# Minibinder variants against a RES domain-containing protein

The target is a RES domain-containing protein from Burkholderiales.

Target sequence: MNLTDLNPPFIELPDQQSWYRIQRTSWRKGSVRTRGFILPPYGVPIGRFDLPDESTAYLADSELTAMYEAIFRRDALSYTLDQLRERTLIEFRTAPGIRLVDLRGLEEQYPVLQSERSKSTQAFAADARKAGAHGVMFASAQHPYHACICLFERAISRMAKFTSMPLVQPGSDRLHRSVVLAALRSQVAVVP

Starting binder sequence: SKEWYEEVVESLGNNLAAILEIFKKNGAREAFIRLKLLQQSLPLYEPDMEDDAVPETEKLLKKFKKKFKKEYKKVEKEDKKEKGQ

Predicted starting complex, target first:
């Protein structure tokens, strides 16, 4: 699969648009730290649109989409408080000039884009990067009618951290209110 | 704040209804596990829930536990019928 075969549309992200990511609260050895992101090391692509020679970052169009994508997935039964204590929700804001390949709505024509096998989607990401795209936009599998993006390094460098919310209230054993609502709506329990 | 509490109570009701459907489809064991997990989660939520929302939440849990016990016996009887054939 390549960009020419799909001929997908491009979309430019508005300036100062909010995108949300749940990541570890603290840096771990081997992780990449840049622009407020904490990213896994690259070199062995694992993620759906990962590139072999540079970092990628996945973000969601809302706090709730980020929580469903990263934490409260459909196949989860429960999550522990300690697991959530290690996580923080970050709001990032865009700068001008981020152009993405828009894959939303192409799933019927190109079912391989929905594949959990990353080989085809990673090849597509590499083609998109060669064509000058700063990343891809795709439909959230965990939150219908919502979007996720995968940003390449050039777009990562154009993002700015805006707000930060630990998932567990500082100095307590209690969740932030938005986390409680996400857990209840997803019917995934958070336990001690 | 008050809207959040109303949403939490409504969502707890929806959780209990979903557990009841799991009881009917998958059996009492799975439903009981999910109910215990939900009960364990309540102290991690907003503390004001105990002051203002606790009586309503306890009412819901009481009603569910009563209904859960009755539905468990019903599902057990239905399971024996199907297996006894």
């Amino acid at each position: 699969m390549n960009l020419t075969d799909l001929n997908p549309p491009f979309i430019e992200l508005p300036d100062q648009q909010s995108w949300y990511r749940i990541q570890r609260t603290s840096w771990r050895k081997g992780s990449v730290r840049t622009r407020g992101f904490i990213l896994p090391p690259y070199g062995v692509p694992i993620g759906r649109f990962d590139l072999p020679d540079e970092s990628t970052a996945y973000l969601a169009d809302s706090e709730l989409t980020a929580m469903y994508e990263a934490i409260f997935r459909r196949d989860a039964l429960s999550y522990t408080l300690d697991q959530l204590r290690e996580r923080t929700l970050i709001e990032f804001r865009t700068a001008p000039g981020i152009r993405l390949v828009d894959l939303r709505g192409l799933e019927e024509q190109y079912p391989v884009l929905q594949s959990e096998r990353s080989k085809s989607t990673q090849a597509f990401a590499a083609d998109a990067r060669k064509a000058g795209a700063h990343g891809v936009m795709f439909a959230s599998a965990q939150h219908p009618y919502h979007a996720c993006i995968c940003l390449f390094e050039r777009a990562i460098s154009r993002m700015a951290k805006f707000t930060s919310m630990p998932l567990v209230q500082p100095g307590s054993d209690r969740l932030h209110r938005s986390v409680v609502l996400a857990a209840l709506r997803s019917q995934v329990a958070v336990v001690p | 704040s008050k809207e959040w509490y109303e949403e939490v109570v409504e969502s707890l009701g929806n959780n209990l209804a979903a557990i009841l459907e799991i009881f009917k489809k998958n059996g009492a064991r799975e439903a009981f596990i999910r109910l215990k997990l939900l009960q364990q989660s309540l102290p991690l939520y907003e503390p004001d829930m105990e002051d203002d929302a606790v009586p309503e939440t306890e009412k819901l849990l009481k009603k569910f536990k009563k209904k859960f016990k009755k539905e468990y016996k019903k599902v057990e009887k239905e399971d024996k019928k199907e297996k006894g054939q």

All structures, and every gain, loss or lack of change in binding described here, are computed rather than measured.

1. S41I and L44K change the binder's second helix, where S41 grazes target V190 and L44 rests against target L81, V190, V191 and P192. The variant is predicted to lose much of its affinity, so the starting sequence remains the working design. No reliable bound pose emerges. A charged lysine among nonpolar side chains is a plausible cause, though its effect cannot be separated from that of S41I.

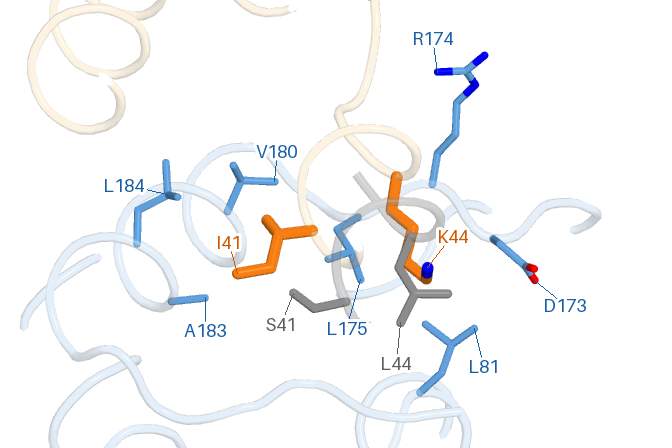
S41I and L44K near target L81, L175, V180 and L184, with old side chains in gray, new ones in orange and target residues in blue. Each close-up shows one of several predicted models, with close polar atoms joined by dashes; the description keeps to bonds found in a majority of the models.

2. S11A and L12M replace two first-helix residues that both lie against target L184. Predicted affinity class: improved, and both substitutions enter the working design. A11 still meets L184, while M12 only brushes it and binder V8 loses it. Binder Y45 gains packing and a backbone hydrogen bond at target V190. Alanine may suit the helix and the neighboring leucine better than serine does, but neither substitution can be credited alone.

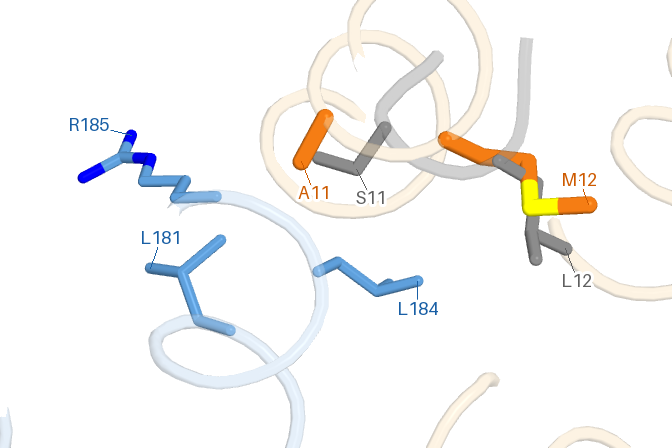
S11A and L12M with target L181, L184 and R185.

3. L44D puts aspartate in place of the leucine that contacts target V190, V191 and P192. The computed binding outlook is strongly negative, and L44 stays. The binder can no longer be placed with confidence. Burying a short, charged side chain in this hydrophobic patch probably strips it of water without offering a compensating partner.

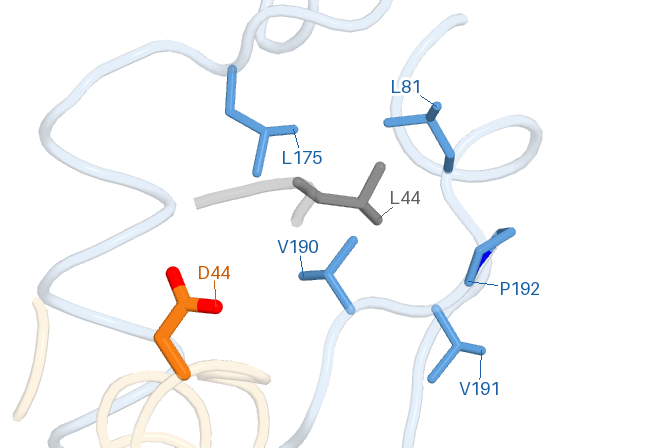
L44D overlaid on the working design's pose, with target L81, V190, V191 and P192.

4. M12R exchanges a methionine that lightly touches target L184 for arginine. The bottom line is that predicted binding is essentially unaffected, and M12 is retained. R12 lies against L184, binder V8 reaches target V180 and L181, and binder R34 hydrogen-bonds to the backbone of target Q187, while binder N15 loses its packing there. Arginine's long aliphatic stem may stand in adequately for methionine.

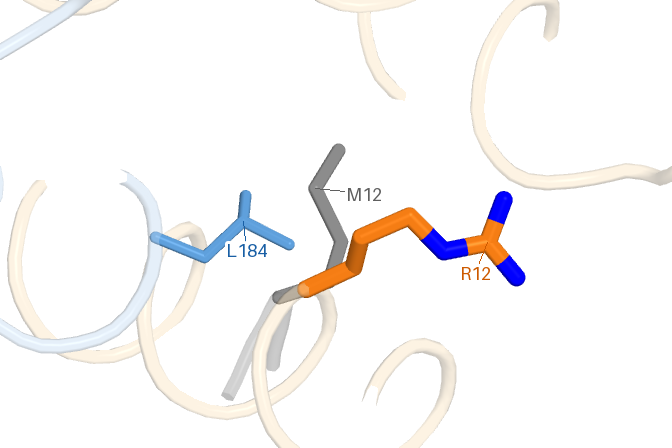
M12R beside target L184.

5. R34D reverses the charge of a second-helix residue that leans on target L77. Once it is introduced, the modelled interaction weakens sharply, so R34 is kept. There is no dependable pose to inspect. Aspartate lacks arginine's reach and is less favorable in a helix, and either property, or the negative charge itself, could contribute.

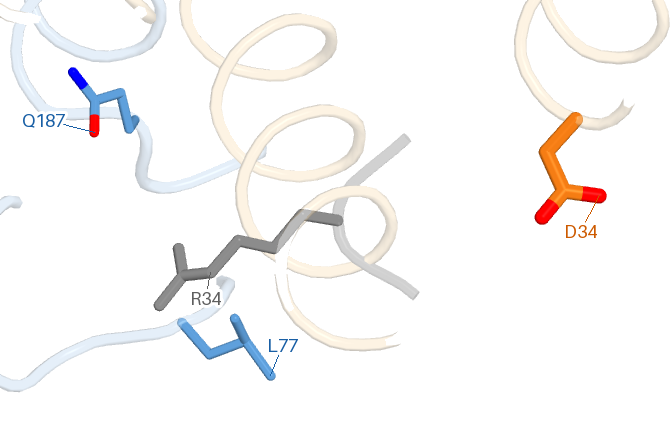
R34D overlaid on the working design's pose, with target L77 and Q187.

6. W4F shrinks the first-helix aromatic that sits against target R177 and L181. The binder is predicted to become neither tighter nor weaker, and W4 remains. F4 keeps both contacts and adds target V180, suggesting that a single ring covers this part of the target helix about as well as tryptophan.

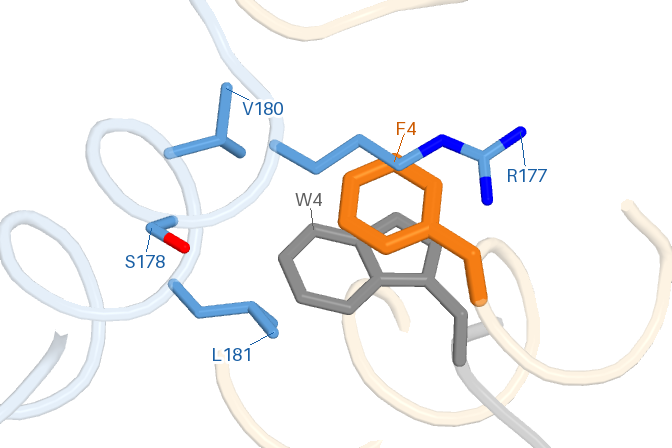
W4F with target R177, S178, V180 and L181.

7. L44F brings an aromatic ring to the site where leucine meets target V190, V191 and P192. This variant is expected to lose affinity and is set aside. F44 keeps those partners, adds target L81, D173 and L175, and forms a backbone-to-backbone hydrogen bond with L175. However, binder Y45 loses its packing and hydrogen bond at V190, and binder L37 leaves target S78. The larger ring seems to fit at its neighbors' expense.

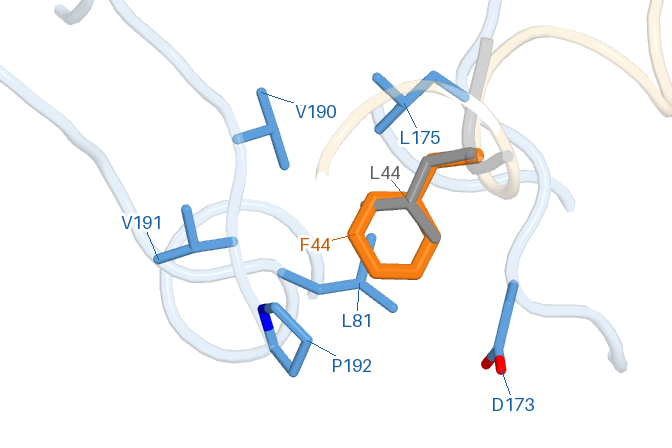
L44F among target L81, D173, L175, V190, V191 and P192.

8. D48A removes a second-helix carboxylate that forms a salt bridge with target R174. Predicted affinity class: improved, and A48 is carried forward. The bridge disappears, and alanine rests against target R177 instead. The ion pair may have been worth less than the cost of holding an acid at the interface, and alanine is also the better helix former.

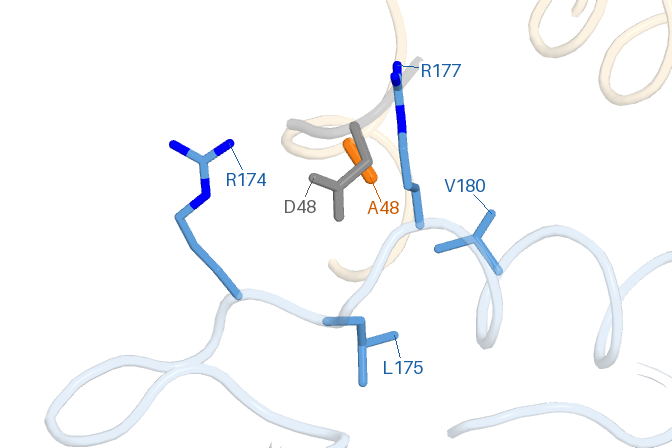
D48A with target R174, L175, R177 and V180.

9. N14E places an acid on the first helix, where asparagine skims target Q187. The modelled binding outlook is likely neutral, so N14 stays. E14 and binder E10 both form salt bridges with target R185, binder A11 contacts that arginine too, and binder W4 gains contact with target L181. Binder E7 already pairs with R185, which may leave little for further acids to add.

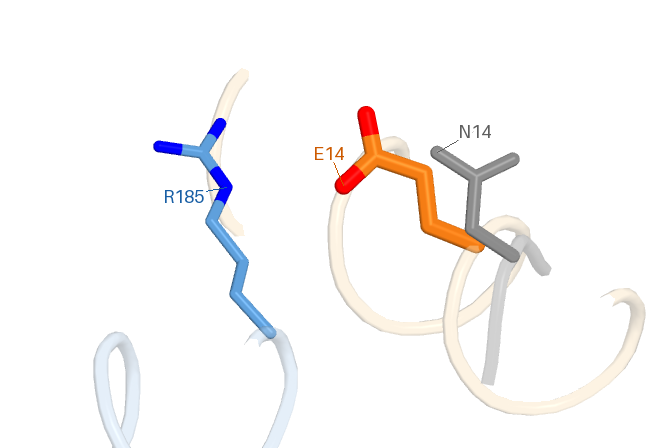
N14E beside target R185.

10. A18Y and Y45R alter both helices. A18 contacts target Q187, while Y45 nestles among target L175, V180, A183, L184 and V190 and hydrogen-bonds to the V190 backbone. The bottom line is far poorer predicted binding, and neither substitution is kept. No convincing complex results. Replacing a central aromatic with a charge is a likely cause, although a bulky tyrosine at position 18 could also interfere.

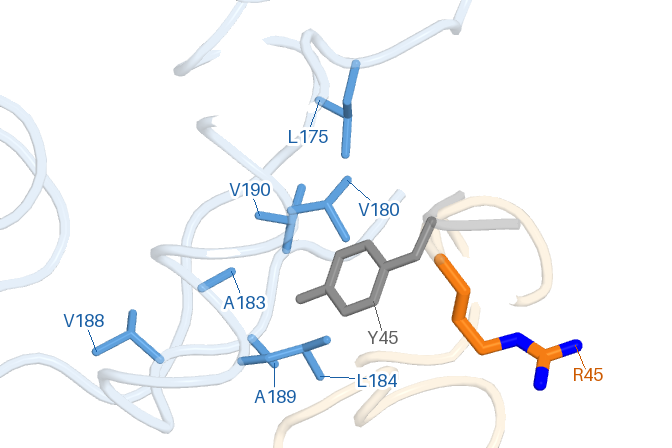
Y45R overlaid on the working design's pose, with target L175, V180, A183, L184 and V190.

11. E7D shortens a glutamate that touches target L181 and pairs with target R185, and L44P replaces the leucine against target V190, V191 and P192. With both introduced, the computed interaction weakens greatly, and the working design is unchanged. The bound arrangement is uncertain. Proline would probably distort the second helix as well as remove leucine's packing, but E7D may share the blame.

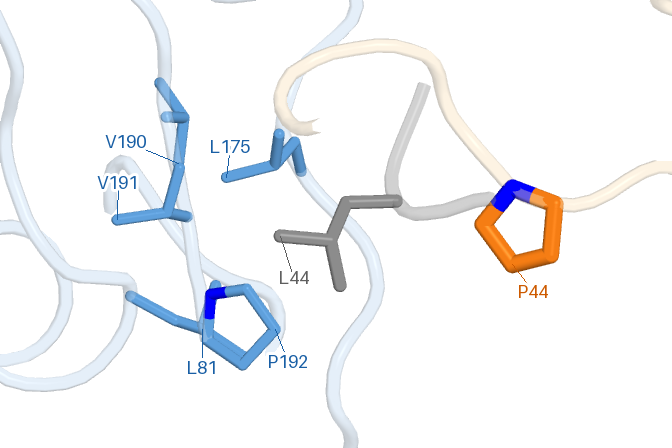
L44P overlaid on the working design's pose, with target L81, V190, V191 and P192.

12. R34E substitutes glutamate for the arginine lying against target L77. The design is predicted to become a much weaker binder, so R34 stays. E34 makes only glancing contact with target Q187, binder L37 loses target S78, and binder A48 loses target R177. Since acids of both lengths fare badly, the charge reversal is a reasonable suspect, though R34 shows no salt bridge to the target that would explain it.

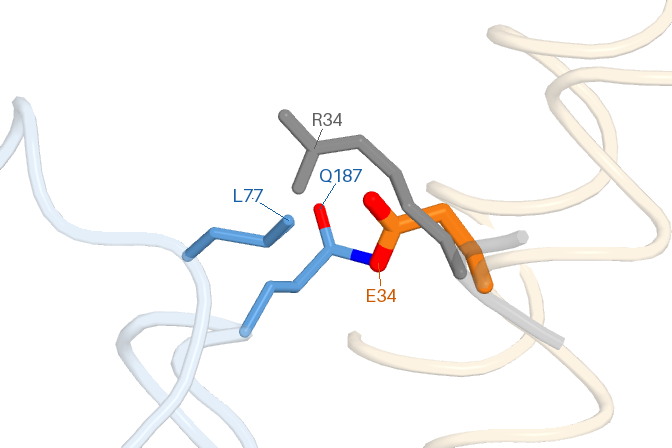
R34E with target L77 and Q187.

13. E7Q neutralizes the glutamate that contacts target L181 and forms a salt bridge with target R185. The variant is expected to keep roughly the affinity of the working design, which retains E7. Q7 preserves the L181 contact and hydrogen-bonds to R185. A polar side chain of this length appears sufficient, with or without a charge.

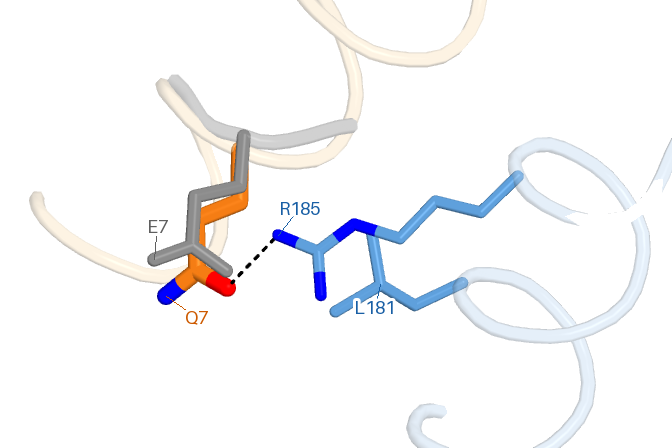
E7Q with target L181 and R185.

14. P47L replaces a second-helix proline that touches target R174 and hydrogen-bonds to it through the binder backbone. Predicted affinity class: improved, and L47 joins the working design. Leucine keeps both interactions and also reaches target D173. Binder W4 gains target V180 and L181 and binder V8 gains V180, while binder R34 and A48 lose target L77 and R177, respectively. Added packing and a more regular helix may let the whole binder seat better.

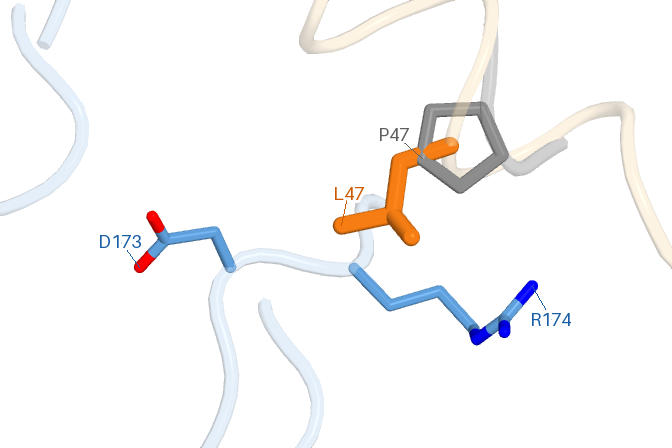
P47L with target D173 and R174.

15. W4Y and N15F both fall on the first helix. W4 covers target R177, V180 and L181, and N15 touches target L184 and hydrogen-bonds to its backbone. The predicted binding outlook is likely neutral, and neither is adopted. Y4 loses V180 but hydrogen-bonds to the R177 backbone, while F15 trades the asparagine's hydrogen bond for added contact with target Q187 and V188. Binder S41 loses its hydrogen bond to the target V190 backbone, and binder D51 its salt bridge to target R174. Gains and losses may simply cancel.

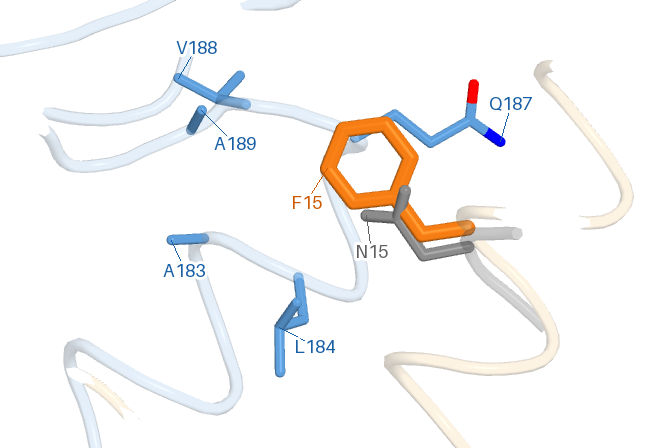
N15F with target A183, L184, Q187, V188 and A189.

16. A48E lengthens and charges a residue in light contact with target R174, L175 and V180. The bottom line is poorer predicted binding, and A48 is retained. E48 forms salt bridges with target R174 and R177, and binder R34 hydrogen-bonds to the target Q187 backbone. Yet binder V8 loses its packing against V180, as do binder M12 and N15 against target L184. Accommodating the acid may ease the first helix away from its nonpolar partners.

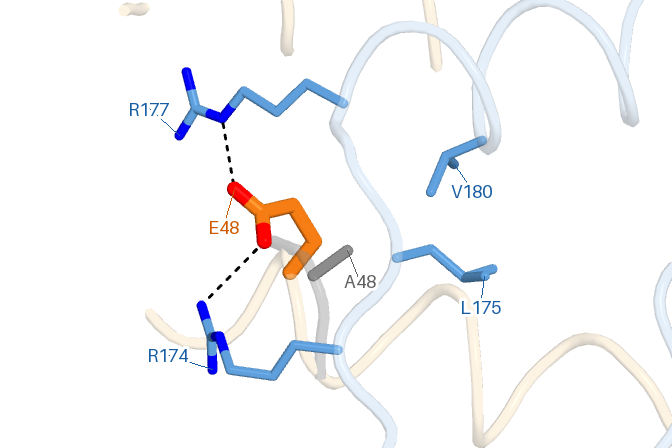
A48E with target R174, L175, R177 and V180.

17. E50R reverses the charge of a second-helix glutamate that lies along target R174 and forms a salt bridge with it. The modelled interaction with the target persists almost unaltered, and E50 stays. R50 finds no lasting contact, while binder N15 gains a hydrogen bond to target Q187. The bridge seems dispensable, perhaps because binder D51 also pairs with R174.

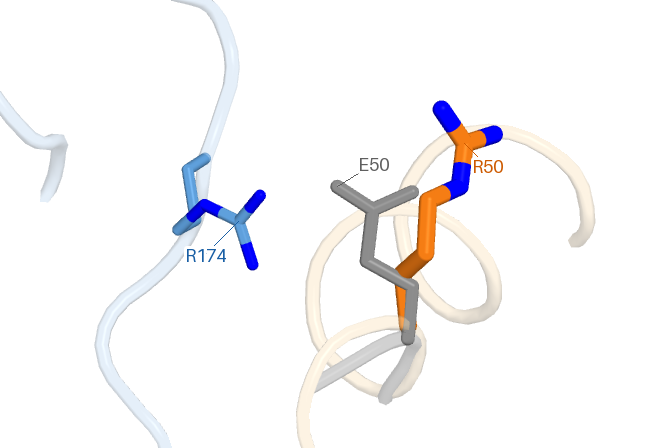
E50R beside target R174.

18. E50D shortens the same glutamate, which both touches and pairs with target R174. The binder is predicted to become neither tighter nor weaker, and E50 is again retained. D50 holds the salt bridge but gives up the packing. Tolerance of both aspartate and arginine suggests that this position contributes little.

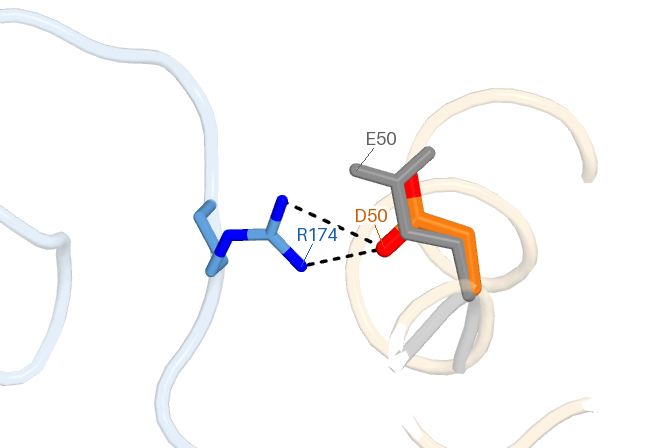
E50D beside target R174.

The best design overall is variant 14, which carries S11A, L12M, P47L and D48A. Its predicted binding is far better than that of the starting sequence, and its interface is modelled with confidence.

Final binder sequence: SKEWYEEVVEAMGNNLAAILEIFKKNGAREAFIRLKLLQQSLPLYELAMEDDAVPETEKLLKKFKKKFKKEYKKVEKEDKKEKGQ

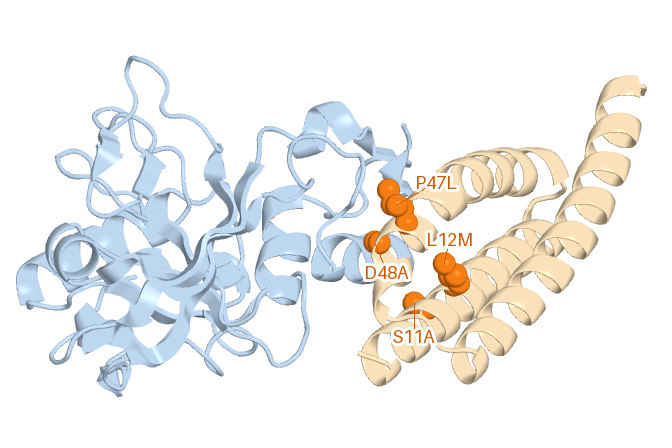
The final complex, with the target in pale blue, the binder in pale orange and side chains that differ from the start as orange spheres.

The predictions favor a binder that fits the target's nonpolar surface closely with two helices. On the second helix, L44 sits against target L81 and V190 to P192, while Y45 covers target L175, V180 and L184 and, like S41, hydrogen-bonds to the V190 backbone. Leucine is preferred to phenylalanine or aspartate at position 44, leucine to proline at 47, and alanine to either acid at 48.

On the first helix, they favor an aromatic at position 4 against target R177 and L181, a polar residue at 7 that reaches target R185, and the A11 and M12 pair against target L184, although arginine also serves at 12.

The things to avoid are acids at binder positions 34, 44 and 48 and extra bulk at 44. Lysine or proline at 44 and arginine at 45 are also suspect, though each appears only alongside another substitution. Additional salt bridges to the target's arginines bring no predicted gain in these variants, so preserving the nonpolar fit takes priority.